The target is an RRM domain of human polyadenylate-binding protein 5: GNIFIKNLDKSIDNRALFYLFSAFGNILSCKVVCDDNGSKGYAYVHFDSLAAANRAIWHMNGVRLNNRQVYVGRFKF

The starting binder is a nanobody: QLQLVESGGGLVQAGGSMRLSCAASRNTTGYSMGWHRQAPGKQRELVAKILIGATWYADSVKGRFTISRDNTKNTVYLQMNSLKVEDTAVYYCAATYLSGDVTYWGQGTQVTVSS

Backbone model:
Amino acid sequence: GNIFIKNLDKSIDNRALFYLFSAFGNILSCKVVCDDNGSKGYAYVHFDSLAAANRAIWHMNGVRLNNRQVYVGRFKF
Amino acid sequence: QLQLVESGGGLVQAGGSMRLSCAASRNTTGYSMGWHRQAPGKQRELVAKILIGATWYADSVKGRFTISRDNTKNTVYLQMNSLKVEDTAVYYCAATYLSGDVTYWGQGTQVTVSS
């Protein structure tokens, strides 16, 4: 199960992302997308199950994290 | 089982402030903690939640209510400012396990806002 995160505060790196989202289940991979100026404010997380991805969306979509309201949704292939 | 006990409710004038507390029987680190409310004749609604340093607020309370968590006391707070008559409700503390679907509820505390 893949999810996509938008409007992520630039202080949140791969380690912080992993720590935050591992509470919902086992993470196979995660990545904060970066350029030459640091974080672009969006990220991907790949859980080993759809249930974990659904929990992550249910808990995290629309929350204020480091004073930014994040979007968390399904990543479509 | 996780037990939750709310306190701090009562009667307050519109424009006033009130702080609710929710004491948990054990550590809540693995839980999303939230405050729900139920006004007469209405469905219970989530007003605020806190998890892993992130917060969420319903549009009707944004800028007026603040949820916070003290893990050393196993306690979650709801600071309610600029109270309105429409905030009158029974307020329930809830804990939802982050890696599962189980939710625990408190017994509720009445908040009455008079004009």

The site spans two target helices, one bearing Leu20, Ala23 and Phe24 and the other Arg55, Trp58, His59 and Met60, together with a strand running from Gly62 to Leu65. The nanobody's CDR2 lies along that strand and reaches both helices, while CDR3 rests against Ala23, Phe24 and His59. Numbering is sequential along each chain and follows no antibody scheme.

All structures and binding effects here are computed predictions, and none has been measured. Each variant is made from, and compared with, the best design so far, which I call the reference.

Carrying L98Q in CDR3, the complex is predicted to be far less stable than the starting reference. Leu98 lies against target Ala23, Phe24 and His59, and with glutamine there the model finds no reliable binding mode. A polar amide is probably a poor replacement for leucine's fit to this largely nonpolar patch.

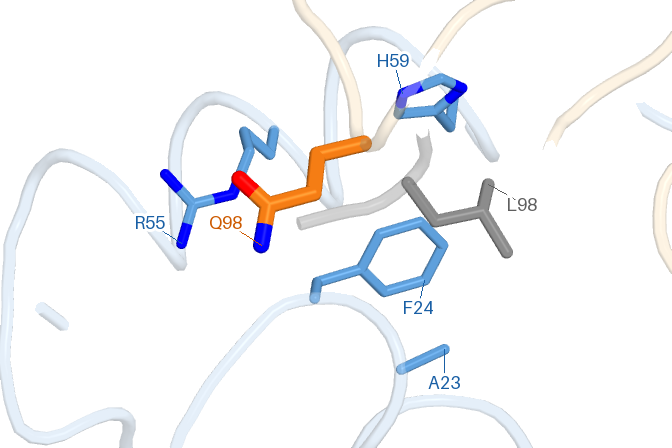
L98Q laid onto the earlier design's pose, with the old side chain in gray, the new one in orange and target Ala23, Phe24, Arg55 and His59 in blue. The close-ups each come from a single predicted structure, whose polar contacts are dashed; the text counts only contacts that most of the models share.

L51V, in CDR2, appears to improve predicted binding. Valine gives up leucine's contact with target Phe24 but keeps His59 and Met60. Meanwhile binder Ser32 comes to rest on His59, and binder Tyr97 gains a backbone hydrogen bond to it, so the shorter side chain may let the neighbouring loops settle around the histidine. This variant becomes the reference.

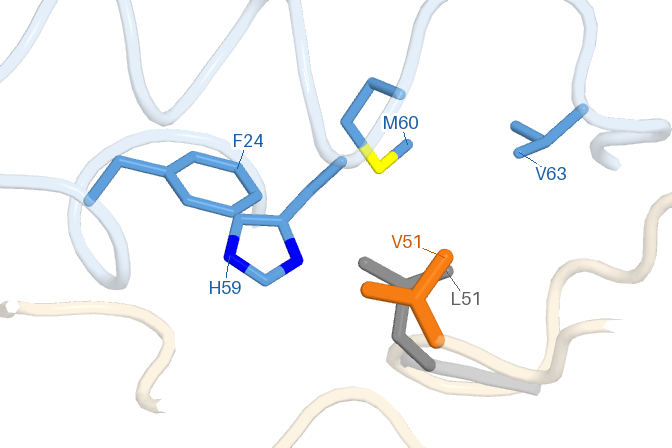
L51V with target Phe24, His59, Met60 and Val63.

Set against that reference, the CDR2 substitution T55I is predicted to underperform by a wide margin. Binder Thr55 makes a main-chain hydrogen bond with the backbone of target Arg64, whereas the isoleucine variant cannot be placed with confidence. Isoleucine could in principle make the same bond, so the contacts do not explain the loss.

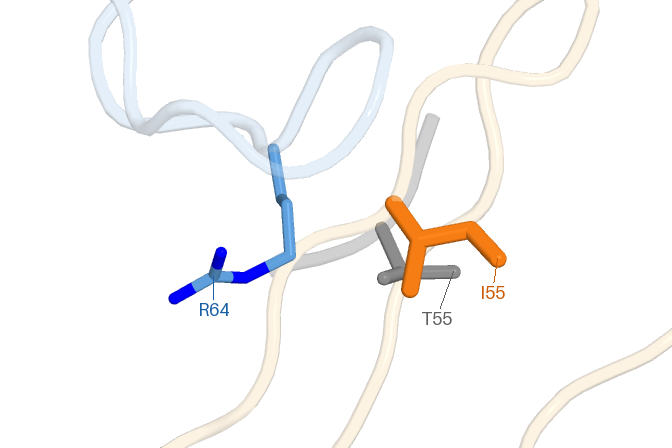
T55I beside target Arg64.

W56Y, also in CDR2, seems neutral for modelled binding. Trp56 covers target Gly62 and Val63, and tyrosine retains only Val63. A smaller aromatic ring apparently suffices on this stretch of strand, but it brings no advantage, and the reference keeps tryptophan.

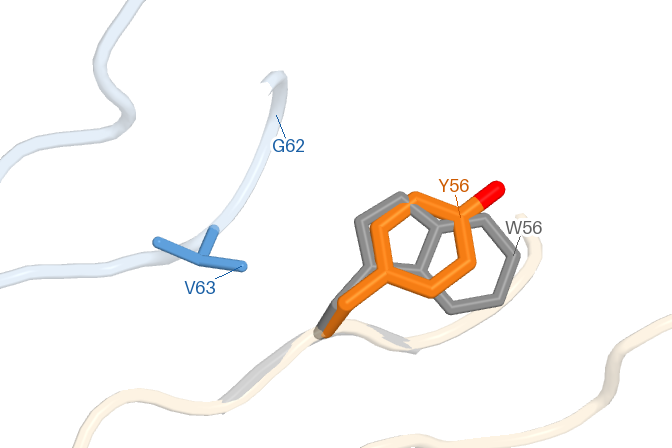
W56Y with target Gly62 and Val63.

What W56D produces at the same position is weaker predicted binding. Aspartate, like tyrosine, keeps target Val63 and loses Gly62, so the difference presumably lies in chemistry. A short carboxylate offers valine little nonpolar surface and is costly to withdraw from water.

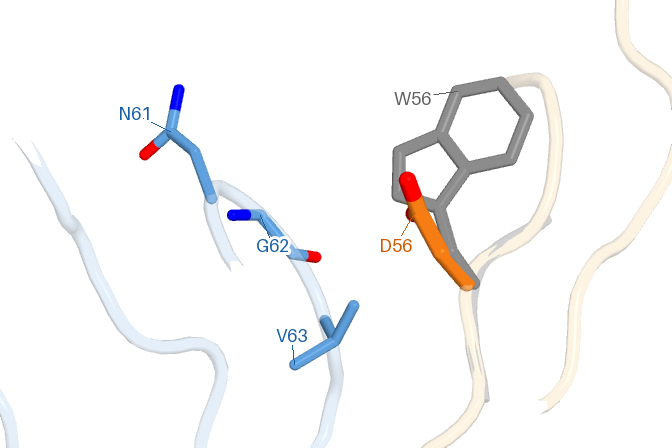
W56D with target Asn61, Gly62 and Val63.

If S99I and G100Y are made together in CDR3, the nanobody is expected to bind worse. In the reference, Ser99 only grazes target Ala23, Phe24 and Arg55, and Gly100 only grazes Arg55. The variant has no dependable docking arrangement. The larger side chains may crowd the interface or reshape the loop, but neither can be blamed individually.

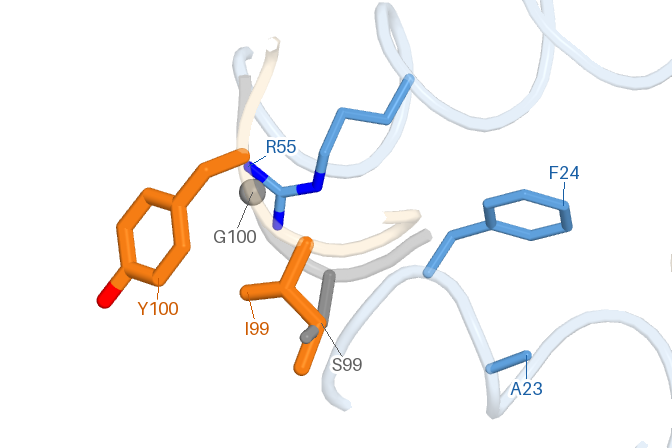
S99I and G100Y with target Ala23, Phe24 and Arg55.

With I52F in CDR2, the modelled complex appears more stable than the reference. Isoleucine reaches only target Leu20, while phenylalanine spans Leu20, Ala23, Phe24 and Met60, and so seems to fill the hydrophobic surface between the helices more completely. Elsewhere, binder Asp101 gains a salt bridge with target Arg55, and binder Val51 loses contact with His59. Phe52 is carried forward.

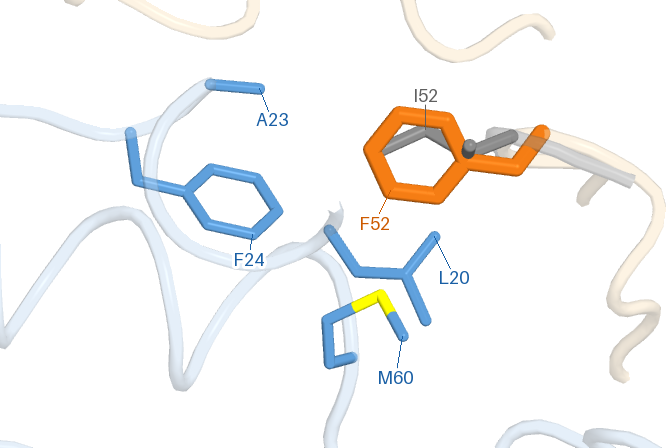
I52F among target Leu20, Ala23, Phe24 and Met60.

G53D, at the next CDR2 position, is predicted to improve binding. Glycine has no consistent contact with the target, and aspartate merely brushes target Arg64. Attraction between the opposite charges, or a less flexible loop, could contribute, though so light a contact does not establish a cause. Asp53 joins the reference.

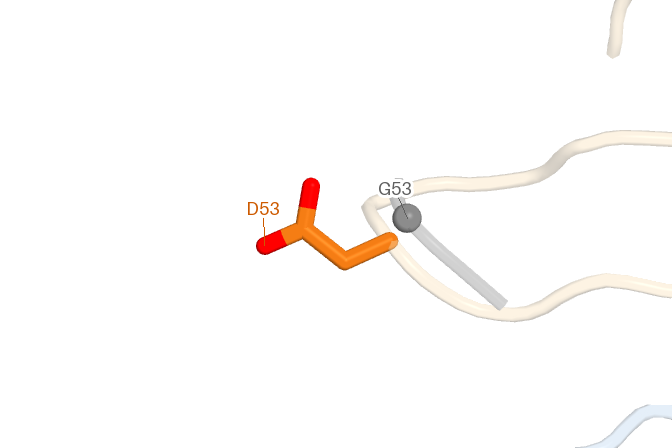
G53D, with no target residue close enough to be drawn.

The pairing of K49N in CDR2 with L98K in CDR3 ranks far below the reference in predicted binding. Lys49 hydrogen-bonds to the backbone of target Trp58 and His59. Leu98 sits on Ala23, Phe24 and His59, and by now also makes a backbone hydrogen bond to Arg55. With both replaced, no convincing complex emerges. Asparagine may be too short for lysine's bonds, and the new lysine would bring charge to a nonpolar patch, but the two effects cannot be separated.

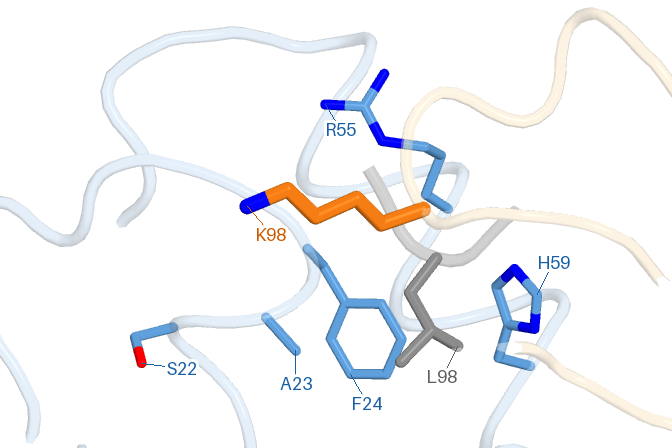
L98K laid onto the earlier design's pose, with target Ser22, Ala23, Phe24, Arg55 and His59.

T55W in CDR2 seems to make little difference to computed binding. Tryptophan preserves the main-chain bond with target Arg64 and adds packing against Arg64 and Asn67, without an evident benefit. There is room for a large residue here, so size alone does not account for the isoleucine result. Thr55 stays.

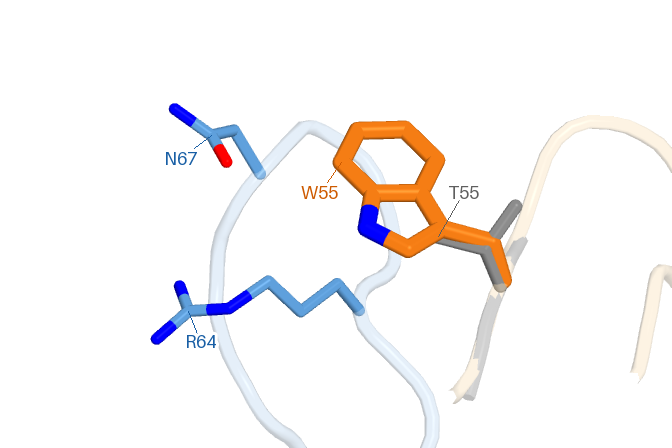
T55W with target Arg64 and Asn67.

L98I, in CDR3, produces much weaker predicted binding. Isoleucine still meets target Ala23 and Phe24, but it loses the His59 contact and the backbone hydrogen bond to Arg55, and binder Tyr97 loses its backbone bond to His59. Since the two residues are isomers, hydrophobicity alone seems insufficient. Branching next to the main chain probably alters how this part of the loop sits on the helix.

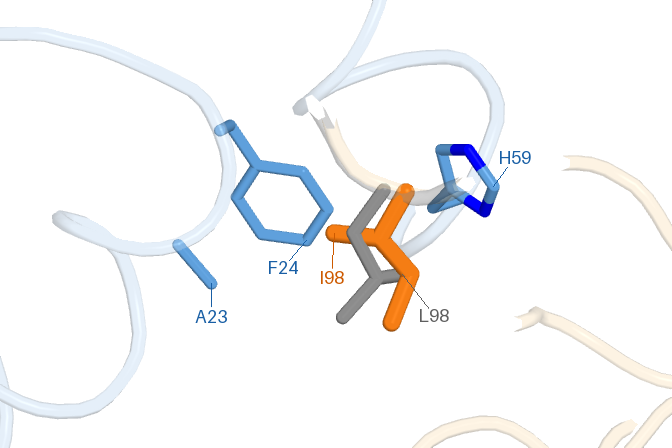
L98I with target Ala23, Phe24 and His59.

If Y97S and G100R are both introduced into CDR3, the nanobody is expected to bind better. Their own contacts hardly change: Ser97 keeps the backbone bond to target His59, and Arg100, like glycine, only skims Arg55. Around them, binder Ser99 gains a backbone hydrogen bond to Arg55, binder Asp101 packs against that arginine, and binder Lys49 packs against Trp58, while binder Ser32 stops packing on His59. This suggests a better-seated loop, although neither substitution can take the credit alone. Both enter the reference.

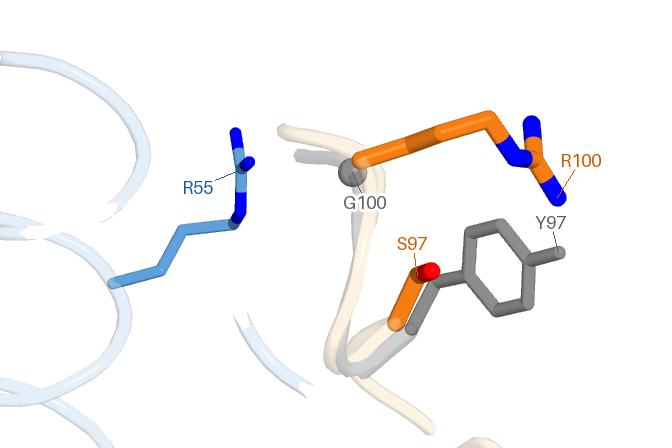
Y97S and G100R with target Arg55.

Carrying T96S in CDR3, the complex is computed to be about as stable as the reference. Thr96 touches target Trp58 and His59, whereas serine keeps only Trp58, and binder Lys49 no longer packs on that tryptophan. The threonine methyl appears to contribute little, and the reference is unchanged.

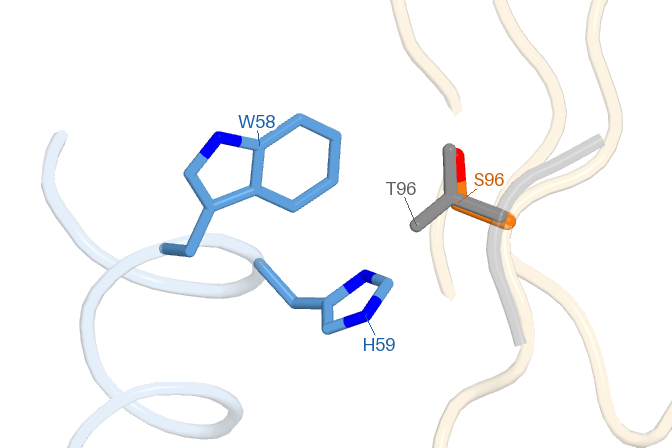
T96S with target Trp58 and His59.

F52L in CDR2 appears to impair modelled binding. Leucine holds on to target Leu20 and Phe24 but misses Ala23 and Met60. Binder Ser32 also trades a hydrogen bond to His59 for simple packing, and binder Lys49 loses its packing on Trp58. Both aliphatic residues tried at position 52 trail phenylalanine, which suggests that the breadth of the ring matters.

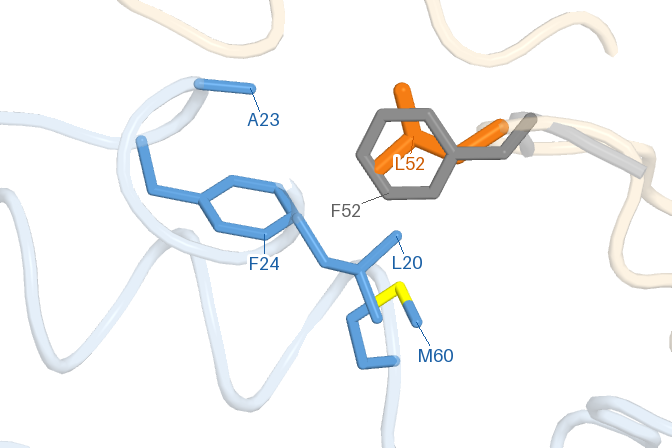
F52L among target Leu20, Ala23, Phe24 and Met60.

Compared with the reference, K49P in CDR2 is predicted to fare far worse. Lysine bonds to the backbone of target Trp58 and His59 and lies against Trp58, while the proline variant yields no trustworthy placement. Proline cannot donate those hydrogen bonds and may also distort the binder's own backbone, so either effect could be responsible.

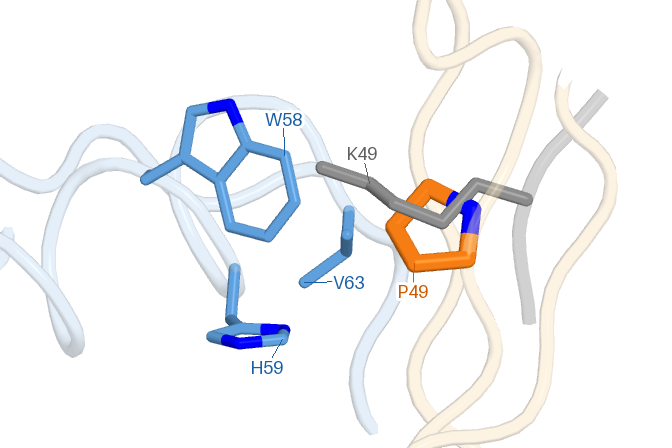
K49P with target Trp58, His59 and Val63.

V51L, which restores the starting CDR2 residue, seems to hurt predicted binding. Both side chains contact target His59 and Met60 in this background, but with leucine, binder Ser32 packs on His59 instead of hydrogen-bonding to it. As in the earlier comparison of these two residues, the smaller one seems to allow a better arrangement around the histidine.

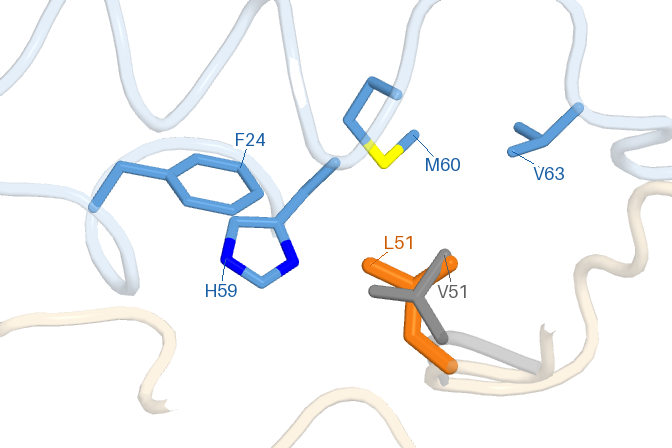
V51L with target Phe24, His59, Met60 and Val63.

What W56Y in CDR2 and T96S in CDR3 produce together is essentially unaltered predicted binding. Tyr56 keeps target Val63 without Gly62, Ser96 keeps Trp58 without His59, and binder Lys49 loses its packing on Trp58. These are the changes each substitution makes alone, and they appear dispensable even in combination. Neither is adopted.

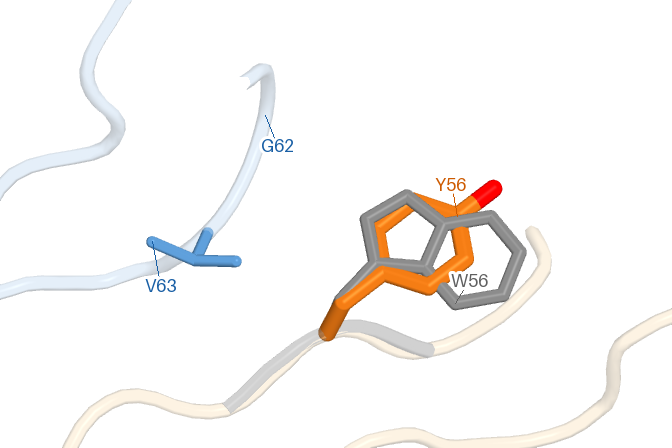
W56Y with target Gly62 and Val63.

If S32T is made in CDR1, the nanobody is expected to bind about equally well. Threonine preserves serine's hydrogen bond to target His59 and adds contact with Trp58, while packing is lost between binder Lys49 and Trp58 and between binder Val51 and His59. The gain and the losses may roughly cancel, and Ser32 stays.

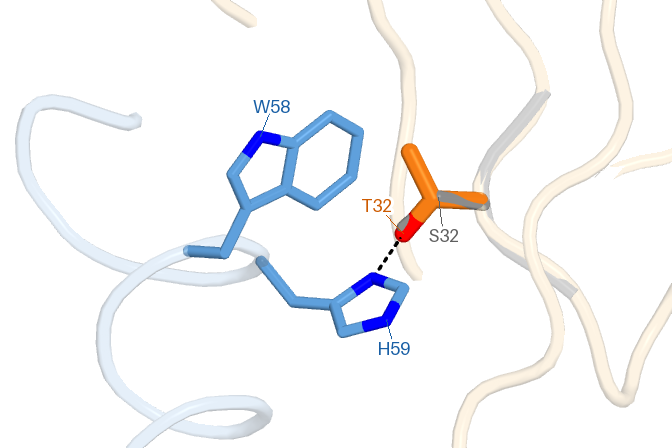
S32T with target Trp58 and His59.

With V51L in CDR2 and S99V in CDR3, the modelled complex appears far less stable than the reference. Leu51 contacts target Phe24 and His59, where valine has His59 and Met60. Val99 loses serine's backbone bond to Arg55 and only grazes that residue and Ala23. Binder Phe52 also comes away from Ala23 and Phe24, and the hydrogen bond from binder Ser32 to His59 gives way to packing. V51L alone costs less against the same reference, so S99V seems to add damage, at least alongside leucine, perhaps because a branched side chain disturbs the seating of CDR3.

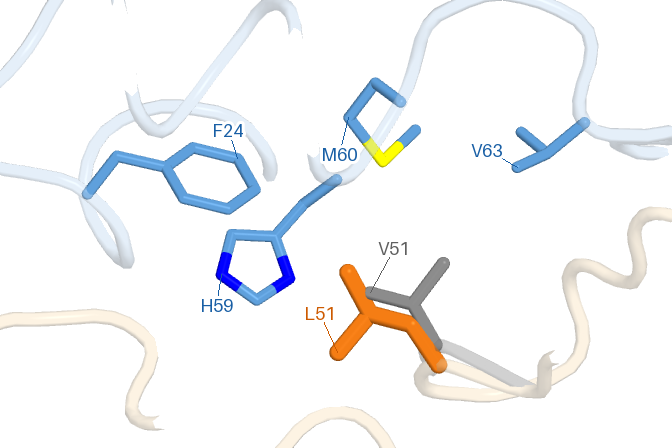
V51L with target Phe24, His59, Met60 and Val63.

The best design overall carries L51V, I52F, G53D, Y97S and G100R. It has a confidently modelled interface and is predicted to bind far better than the start.

Its sequence is: QLQLVESGGGLVQAGGSMRLSCAASRNTTGYSMGWHRQAPGKQRELVAKIVFDATWYADSVKGRFTISRDNTKNTVYLQMNSLKVEDTAVYYCAATSLSRDVTYWGQGTQVTVSS

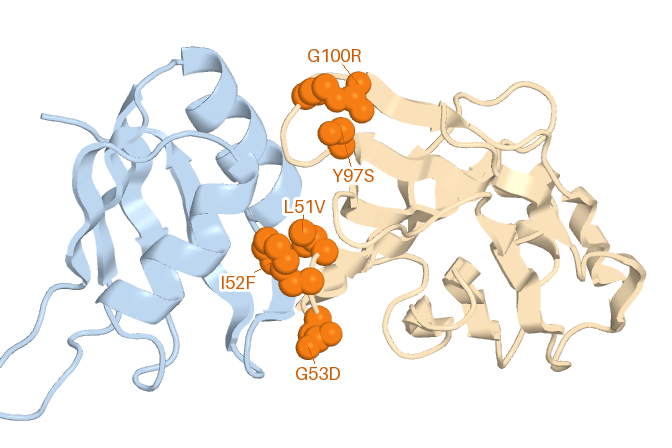
The whole final complex, with the target in pale blue, the binder in pale orange and the side chains that differ from the start as orange spheres.

The predictions favor a binder that covers the target's nonpolar helical surface with closely matched shapes. That means phenylalanine at binder position 52 across Leu20, Ala23, Phe24 and Met60, leucine at 98 against Ala23, Phe24 and His59, and a compact valine at 51 beside His59 and Met60.

Around that core, the favored design has binder Lys49 bonding to the backbone of Trp58 and His59, a small hydroxyl residue at 32 for His59, and a main-chain bond from position 55 to target Arg64. Its CDR3 makes backbone bonds to His59 and Arg55 and presents Asp101 for a salt bridge with that arginine. Asp53 and the Ser97 and Arg100 pair are also preferred in the binder, although their side chains show little direct contact. Position 56 accepts tryptophan or tyrosine over target Val63, position 96 threonine or serine, and position 55 threonine or tryptophan.

The predictions argue against glutamine or even isoleucine at binder position 98, proline at 49, leucine at 51, leucine or isoleucine at 52, isoleucine at 55 and aspartate at 56. Asn49 with Lys98 is also disfavored, as are branched hydrophobic residues at 99, though that evidence comes only from paired substitutions.